# Mutating an antibody Fv against Ligilactobacillus ZapA

Target, cell division protein ZapA (possibly one domain of it): MDEQVRRFKVEIDGQTYTVIGKHSPEHMKAVVDTVEEQLNQIKEMMPSLSREKAAILIALNAVSDQLDKQAQLNELTAGSAKEQE

Starting Fv: VH: EVQLLESGGGVVQPGGSLRLSCAASGFTFSDYEMNWVRQAPGRGLEWVSAISAGIGNTYYADSVKGRFTISRDNSKNTLYLQMNSLRAEDTAVYYCAKDSISGYDDKNNEDLDYWGQGTLVTVSS VL: DIVMTQSPLSLPVTPGEPASISCRSSQSLEFGDFLLVADWYLQKPGQSPQLLIYLNSKRHSGVPDRFSGSGSGTDFTLKISRVEAEDVGVYYCMQEDLVTPTFGQGTRLEIK

Folding the sequences together gives this model.
């Protein structure tokens, strides 16, 4: 994990933001590229949806995916603990 | 060496217009966000407008939205500020400033690292 | 959106003595690995502003180590361990809320 605070200029939906945080450049780029990809998918399906509503949909999907992956991680670590008995 | 040289200031009546220019050298102009920051006489700094790298998305302080237009000509390494419908409160020295951050480049984490000398705009009532 | 409030607005200092300037933001963010920070600028008499401290505490190239910055949340501080004559000027804090940079009103440091 990179502990260094960094400042980035990122472009999302044609708008530039200054984002400050403890992220590597490679991680931040991957996050932004993923958000852009999802925004493009939403625009194809719902071209008149506002950016605000599209952003909320992306957040809901990301948190749902995070919770699903956390559950999968918990199962894998529980399986490893049993193997080491 | 990074250099920023503003020009185009002067005295203008309320409701008038001026166009400010900022000539840039010493860096790849198109790679960086550029800013206008102003300072009224005897007052503090106020951010006015920014234009992002490349073709450029534009951003404005609420106090100037609809009256000012920022633009850039990357082939001439020049930043512009078109100021219309000028008011007495627009009287200030206007600075051109470079943002050091270029996308995901982690060499620089600074913000406004280079500033020009400023150009004075006086809106006399 | 952000309002940056500096204190004091005028700071007379005897050479060789320390100085401290406070900046308070009306808003803060610390969410996951995302946060807001303060940057500090110095405008010497008759000159353009120059960057002094960025990301709360990092010194811009060429800034002496007598300058230090700190802070978190809404409260940020610039300190000068021993003030010198060339430190005279107006100090501004600045914070950016993703799009819009906002400066404090300035602190005028003078030698008395």
């Amino acid at each position: 994990m990179d502990e260094q605070v960094r400042r980035f200029k990122v472009e999302i939906d044609g708008q530039t933001y200054t984002v400050i945080g403890k992220h590597s450049p490679e991680h931040m780029k991957a996050v932004v590229d993923t958000v852009e990809e999802q925004l493009n998918q939403i625009k194809e399906m719902m071209p008149s949806l506002s950016r605000e509503k599209a952003a909320i949909l992306i957040a809901l999907n990301a948190v749902s995916d995070q919770l699903d992956k956390q559950a999968q991680l918990n199962e894998l670590t529980a399986g490893s603990a049993k193997e080491q008995e | 060496e990074v250099q920023l040289l503003e020009s185009g200031g002067g005295v203008v009546q309320p409701g008038g217009s001026l166009r400010l220019s900022c000539a840039a050298s010493g860096f790849t102009f198109s790679d960086y966000e550029m800013n206008w920051v102003r300072q009224a006489p005897g007052r503090g700094l106020e951010w006015v407008s920014a234009i992002s790298a490349g073709i450029g998305n534009t951003y404005y302080a609420d106090s100037v939205k609809g009256r000012f237009t920022i633009s850039r000509d990357n082939s001439k390494n020049t930043l512009y500020l078109q100021m219309n419908s000028l008011r007495a409160e627009d009287t200030a020295v206007y600075y051109c400033a470079k943002d050091s951050i270029s996308g995901y480049d982690d060499k620089n984490n600074e913000d406004l690292d280079y500033w020009g000398q400023g150009t004075l705009v006086t809106v006399s009532s | 959106d952000i309002v940056m409030t500096q204190s004091p607005l005028s700071l007379p200092v005897t050479p060789g003595e320390p100085a401290s300037i406070s900046c308070r933001s009306s808003q803060s963010l610390e969410f996951g690995d995302f946060l807001l920070v303060a940057d500090w600028y110095l405008q010497k008499p008759g000159q353009s502003p120059q960057l002094l401290i960025y990301l709360n505490s990092k010194r811009h190239s060429g800034v002496p180590d007598r300058f230090s910055g700190s802070g978190s949340g809404t409260d940020f501080t610039l300190k000068i361990s021993r003030v010198e004559a060339e430190d005279v000027g107006v100090y501004y804090c600045m914070q950016e809320d993703l799009v819009t940079p906002t400066f404090g009103q300035g602190t005028r440091l003078e030698i008395k």

The site centres on the ZapA strands spanning R6 to E11 and Q15 to G21, with neighbouring loops and the helical residues P25, M28, K29 and V32. It offers positive charges, backbone available for hydrogen bonding, and nonpolar side chains.

Binder residues carry H: or L: for the heavy or light chain, and target residues have no prefix. Numbering is sequential along each chain. The parent is the best design so far, on which each mutant is built. All structures, and all verdicts on binding, are computed rather than measured.

## 1. H:D99L

Taken alone, H:D99L is predicted to bind ZapA far less tightly than the parent. In CDR-H3, H:D99 forms a salt bridge with K9. The mutant cannot be placed reliably on the target, but leucine has no charge to offer the lysine, which probably explains the loss. The aspartate stays.

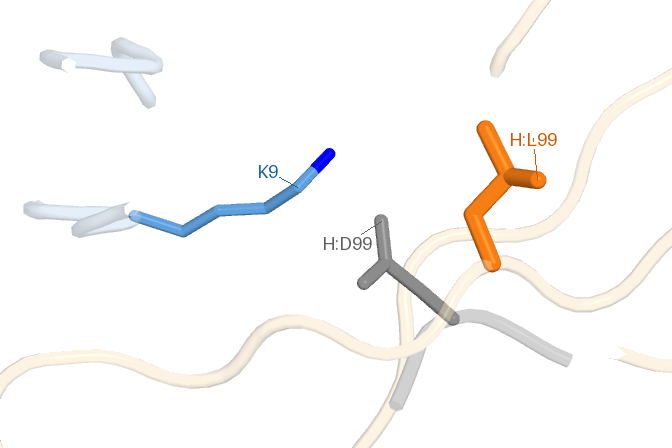
H:D99L beside K9, with the old side chain in gray, the new one in orange and the target in blue. These views use one predicted model apiece and draw its polar contacts as dashes; the text goes by what most predictions agree on, which may be fewer bonds.

## 2. H:S52I + H:I55R + H:I101D

Carrying H:S52I + H:I55R + H:I101D, the binder has weaker predicted binding than the parent, and the set is dropped. In the parent's CDR-H2, H:S52 rests against T16 and H:I55 makes no lasting contact, while H:I101 in CDR-H3 lies across R7, F8 and K9.

The new contacts are uncertain. Aspartate may be costly to bury even near basic residues, or isoleucine may crowd T16, but no single mutation can be blamed.

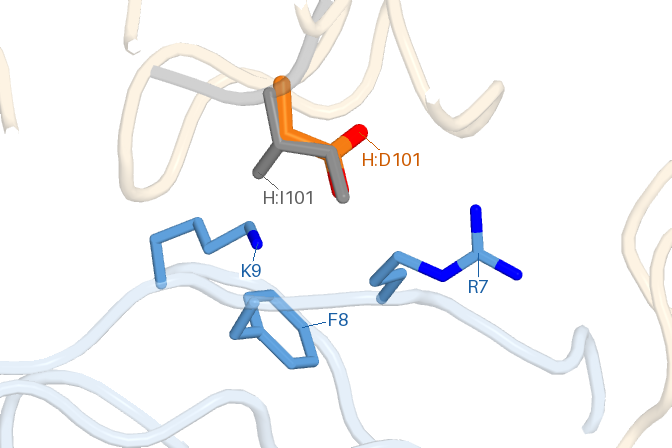
H:I101D with target residues R7, F8 and K9.

## 3. L:L35V

The L:L35V mutant is expected to bind about as well as the parent, and is not adopted. In CDR-L1, L:L35 touches V5, I20 and G21 and shares a backbone hydrogen bond with I20. The shorter valine gives up the packing but keeps the bond, suggesting that the backbone matters more here than the side chain's reach.

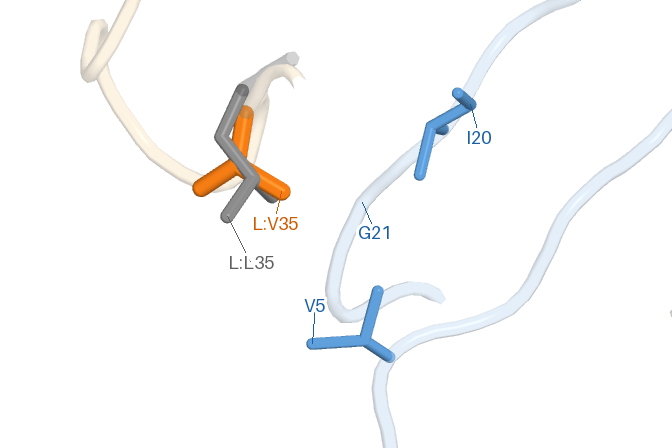
L:L35V with target residues V5, I20 and G21.

## 4. H:I101D + H:E110W + L:D39E

H:I101D + H:E110W + L:D39E, compared with the parent, is predicted to reduce affinity sharply and is discarded. All three positions border R7: H:I101 covers it along with F8 and K9, H:E110 in CDR-H3 grazes it, and L:D39 in CDR-L1 forms a salt bridge to it.

No dependable structure emerges. A buried charge, a bulky tryptophan and a longer acid could each disturb the fit around R7, and their effects cannot be separated.

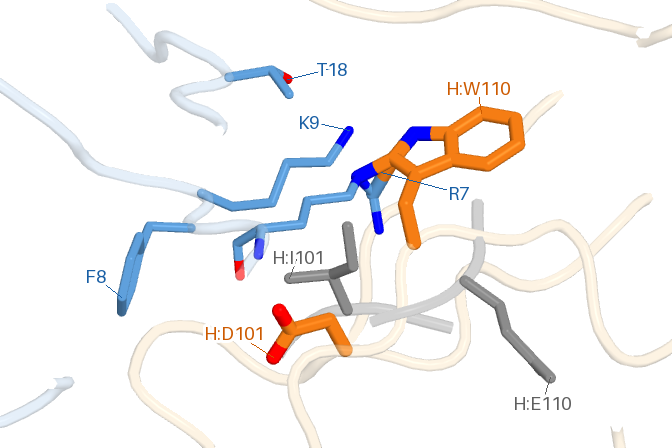
H:I101D and H:E110W with target residues R7, F8, K9 and T18.

## 5. L:F34I

On its own, L:F34I is predicted to bind less tightly than the parent, so the phenylalanine remains. This CDR-L1 ring sits against V19, H23 and M28, where strand and helix meet. The isoleucine's placement is unresolved, but a smaller, branched side chain probably cannot span the same patch.

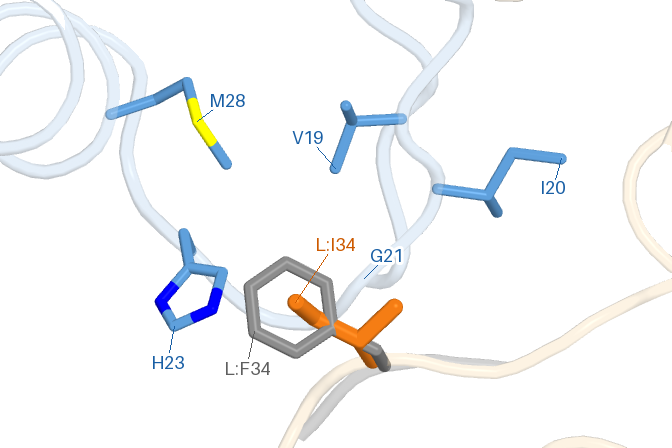
L:F34I with the target surface around V19, H23 and M28.

## 6. L:L35M

With L:L35M, modelled binding is essentially unchanged, and the parent stands. Methionine keeps the V5 contact and the backbone bond to I20, and leans on K22 instead of I20 and G21. Elsewhere, L:L98 loses contact with V19. As with valine, the position seems to tolerate different nonpolar side chains while the backbone pairing holds.

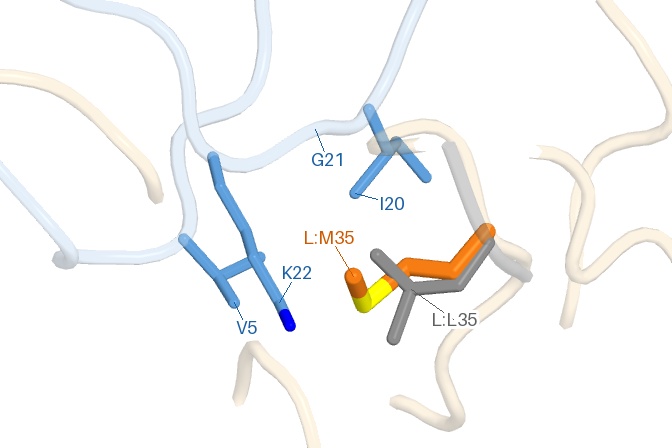
L:L35M with target residues V5, I20, G21 and K22.

## 7. L:L98N

The L:L98N mutant should, by prediction, bind less tightly than the parent, and is set aside. In CDR-L3, L:L98 pairs its backbone with that of T18 and packs against V19. Asparagine is similar in size but polar, so it plausibly suits this nonpolar spot less well, although the mutant's structure is too uncertain to confirm that.

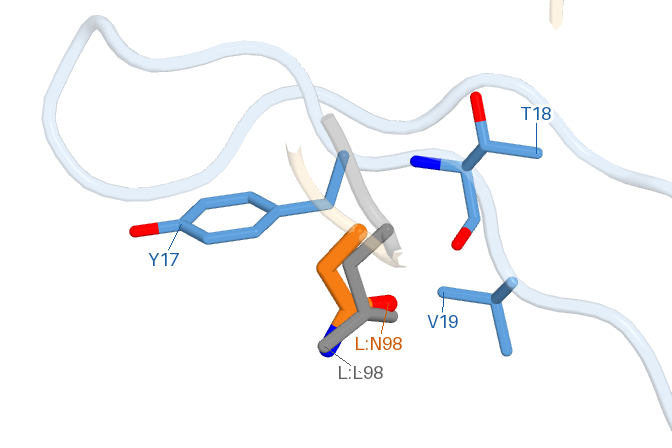
L:L98N with target residues Y17, T18 and V19.

## 8. L:L55T

L:L55T is predicted to lower affinity relative to the parent and is not kept. From CDR-L2, L:L55 reaches V5 and R7. The new contacts cannot be assigned, but threonine may be too short and polar to cover the valine and the arginine's hydrocarbon stem.

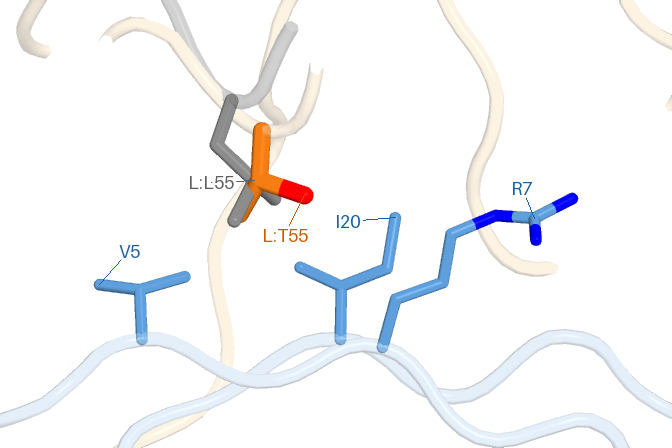
L:L55T with target residues V5, R7 and I20.

## 9. H:I101T

Taken alone, H:I101T is predicted to bind more tightly than the parent, and this mutant becomes the new parent. Threonine preserves the isoleucine's packing against R7, F8 and K9 and adds a hydrogen bond to R7.

The arginine also changes partners. It gains salt bridges with H:D99 and L:E96, and loses its bridge with L:D39 and a hydrogen bond from the H:N109 backbone. A small, branched, neutral side chain with a hydroxyl appears to suit this charged neighbourhood.

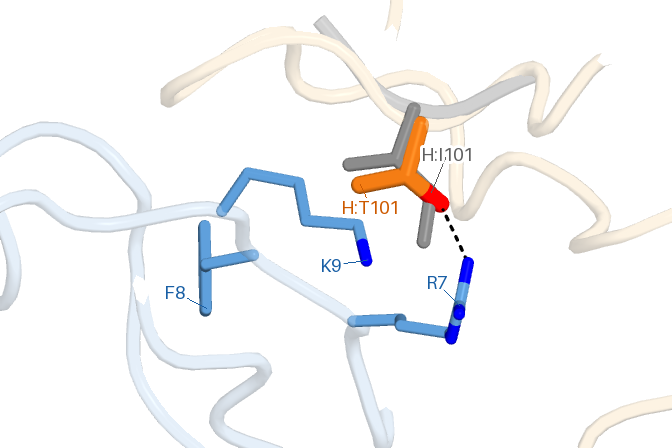
H:I101T with target residues R7, F8 and K9.

## 10. H:D106R

Carrying H:D106R, the binder is impaired in computed binding relative to the parent, which is retained. In CDR-H3, H:D106 rests on P25. Arginine keeps that contact, forms a salt bridge with E26 and hydrogen-bonds to R6 through its backbone, but also brings a positive charge close to R6.

Elsewhere, R7 regains L:D39 but loses its bonds to H:D99 and H:T101. L:L98 picks up Y17, and H:E33 stops packing against K9. Repulsion from R6 and the rearrangement at R7 may outweigh the gains.

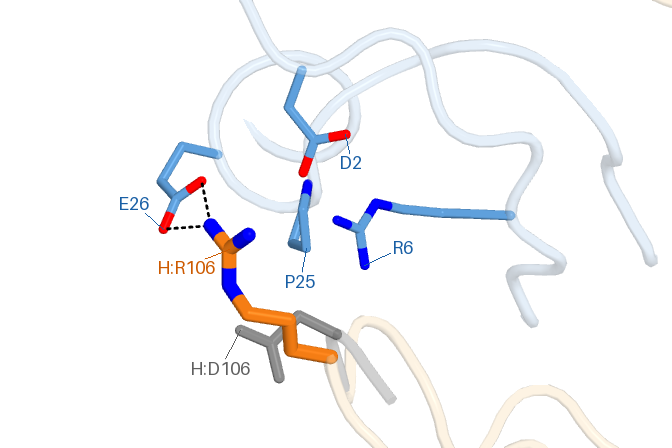
H:D106R with target residues D2, R6, P25 and E26.

## 11. L:P101R

The L:P101R mutant is expected to bind more tightly than the parent and is carried forward. The CDR-L3 proline has no stable contact with the target, whereas the arginine lies near R7 and K9, both also positive. L:L98 shifts its packing from V19 to Y17, and H:E33 no longer packs against K9. These contacts do not explain the improvement.

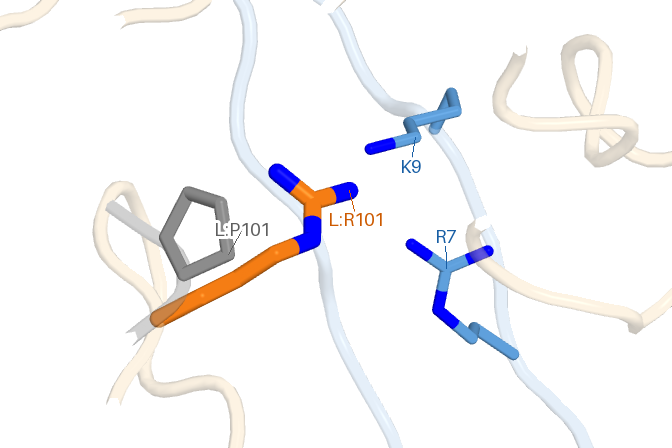
L:P101R with target residues R7 and K9.

## 12. H:D111S + L:D33G + L:V99Q

H:D111S + L:D33G + L:V99Q, compared with the parent, is predicted to enhance affinity, and all three are kept. In CDR-H3, H:D111 packs and forms a salt bridge with R7, which serine only brushes. In CDR-L1, glycine loses the packing of L:D33 against K22 and H23 but keeps the backbone bond to K22. In CDR-L3, glutamine retains the valine's contact with Y17 and adds a hydrogen bond to the T16 backbone.

T16 also gains a hydrogen bond from H:S52 and packing from H:Y59, while H:N109 settles against R6. R7 loses its bonds to H:D99 and H:T101 but is no longer close to L:R101. Fuller engagement of T16 and less repulsion may account for the gain, though no one mutation can take the credit.

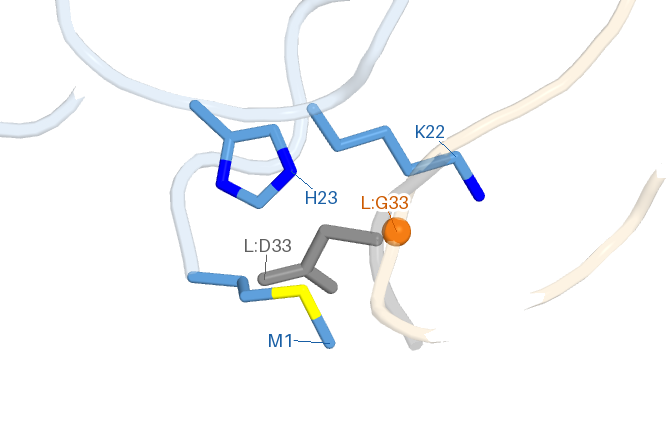
L:D33G with target residues M1, K22 and H23.

## 13. H:N57S + L:F31L + L:L35V

Taken together, H:N57S + L:F31L + L:L35V gives a mutant predicted to bind about as tightly as the parent, which stays. In CDR-H2, serine keeps the hydrogen bond of H:N57 to the G14 backbone but loses the one to T16. In CDR-L1, neither L:F31 nor its replacement steadily touches ZapA. L:V35 trades packing against V5 and G21 for I20, with the backbone bond again intact. The effects may be individually small or may cancel.

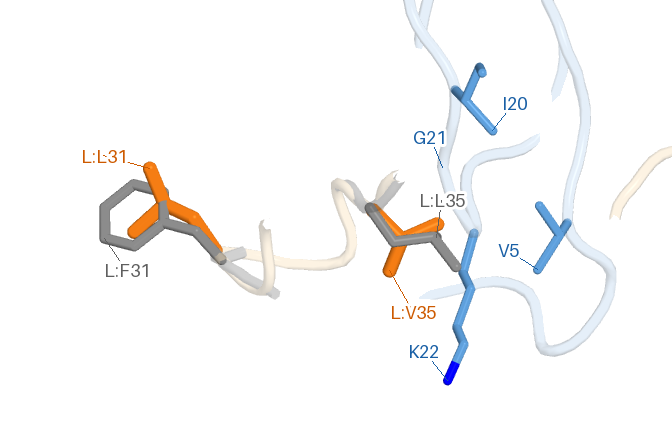
L:L35V and L:F31L with target residues V5, I20, G21 and K22.

## 14. H:E33D

With H:E33D, computed binding is about level with the parent, and the mutation is not retained. In CDR-H1, H:E33 forms a salt bridge with K9. Aspartate keeps the bridge and also packs against the lysine, while H:N57 loses its bond to T16 and L:L35 its contact with G21. Either acid seems able to serve K9.

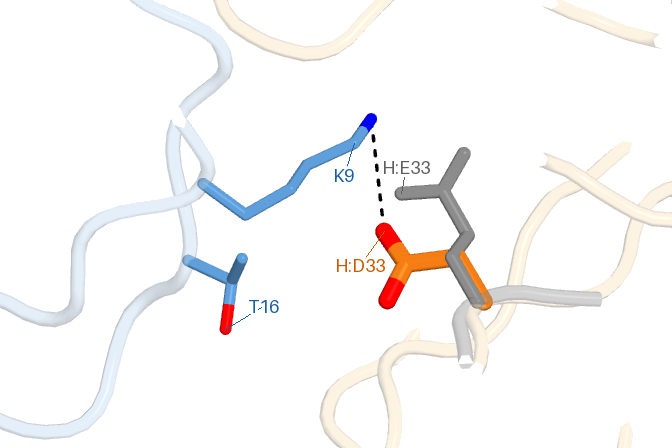
H:E33D with target residues K9 and T16.

## 15. L:F31L

The L:F31L mutant is expected to bind about as well as the parent, which is left unchanged. Neither side chain holds a steady contact with ZapA, which probably explains why the swap matters so little.

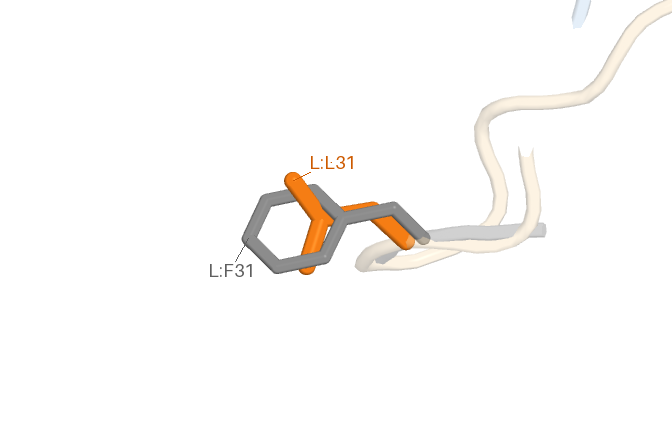
L:F31L, with no target residue near enough to be drawn.

## The best design and what ZapA favors

The best design carries H:I101T + H:D111S + L:D33G + L:V99Q + L:P101R. Its predicted binding is far better than that of the starting Fv, and its interface is modelled with moderate confidence.

Final Fv: VH: EVQLLESGGGVVQPGGSLRLSCAASGFTFSDYEMNWVRQAPGRGLEWVSAISAGIGNTYYADSVKGRFTISRDNSKNTLYLQMNSLRAEDTAVYYCAKDSTSGYDDKNNESLDYWGQGTLVTVSS VL: DIVMTQSPLSLPVTPGEPASISCRSSQSLEFGGFLLVADWYLQKPGQSPQLLIYLNSKRHSGVPDRFSGSGSGTDFTLKISRVEAEDVGVYYCMQEDLQTRTFGQGTRLEIK

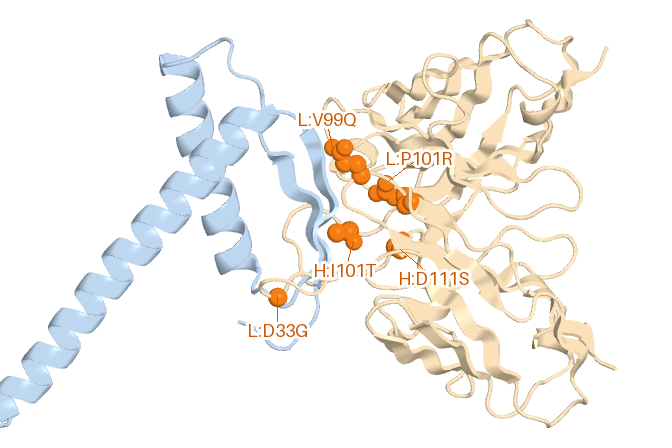
The final complex, with ZapA in pale blue, the binder in pale orange and side chains that differ from the start as orange spheres.

The predictions favor acidic partners for the target's basic strand: H:E33, H:D99 and L:E96 for K9, L:D39 and L:E96 for R7, and H:D106 for R6. At H:101, they prefer threonine, which combines packing with polarity, to isoleucine. They also favor arginine at L:101 despite the nearby positive charges, so charge matching is an incomplete guide.

Around this polar core, the models favor an aromatic ring at L:34 and leucines at L:55 and L:98. H:Y104, never mutated, covers F8, V10 and the helix. Backbone pairing runs through H:G103, L:G33, L:L35 and L:L98, while H:S52, H:N57, H:Y59 and L:Q99 hydrogen-bond with T16. There appears to be room for leucine at L:31, valine or methionine at L:35, and either acid at H:33.

The predictions argue against replacing the acid at H:99 with a nonpolar residue, placing arginine at H:106 beside R6, and making the side chains at L:34, L:55 or L:98 smaller or more polar. Aspartate at H:101 is also suspect, although it is only tested alongside other mutations.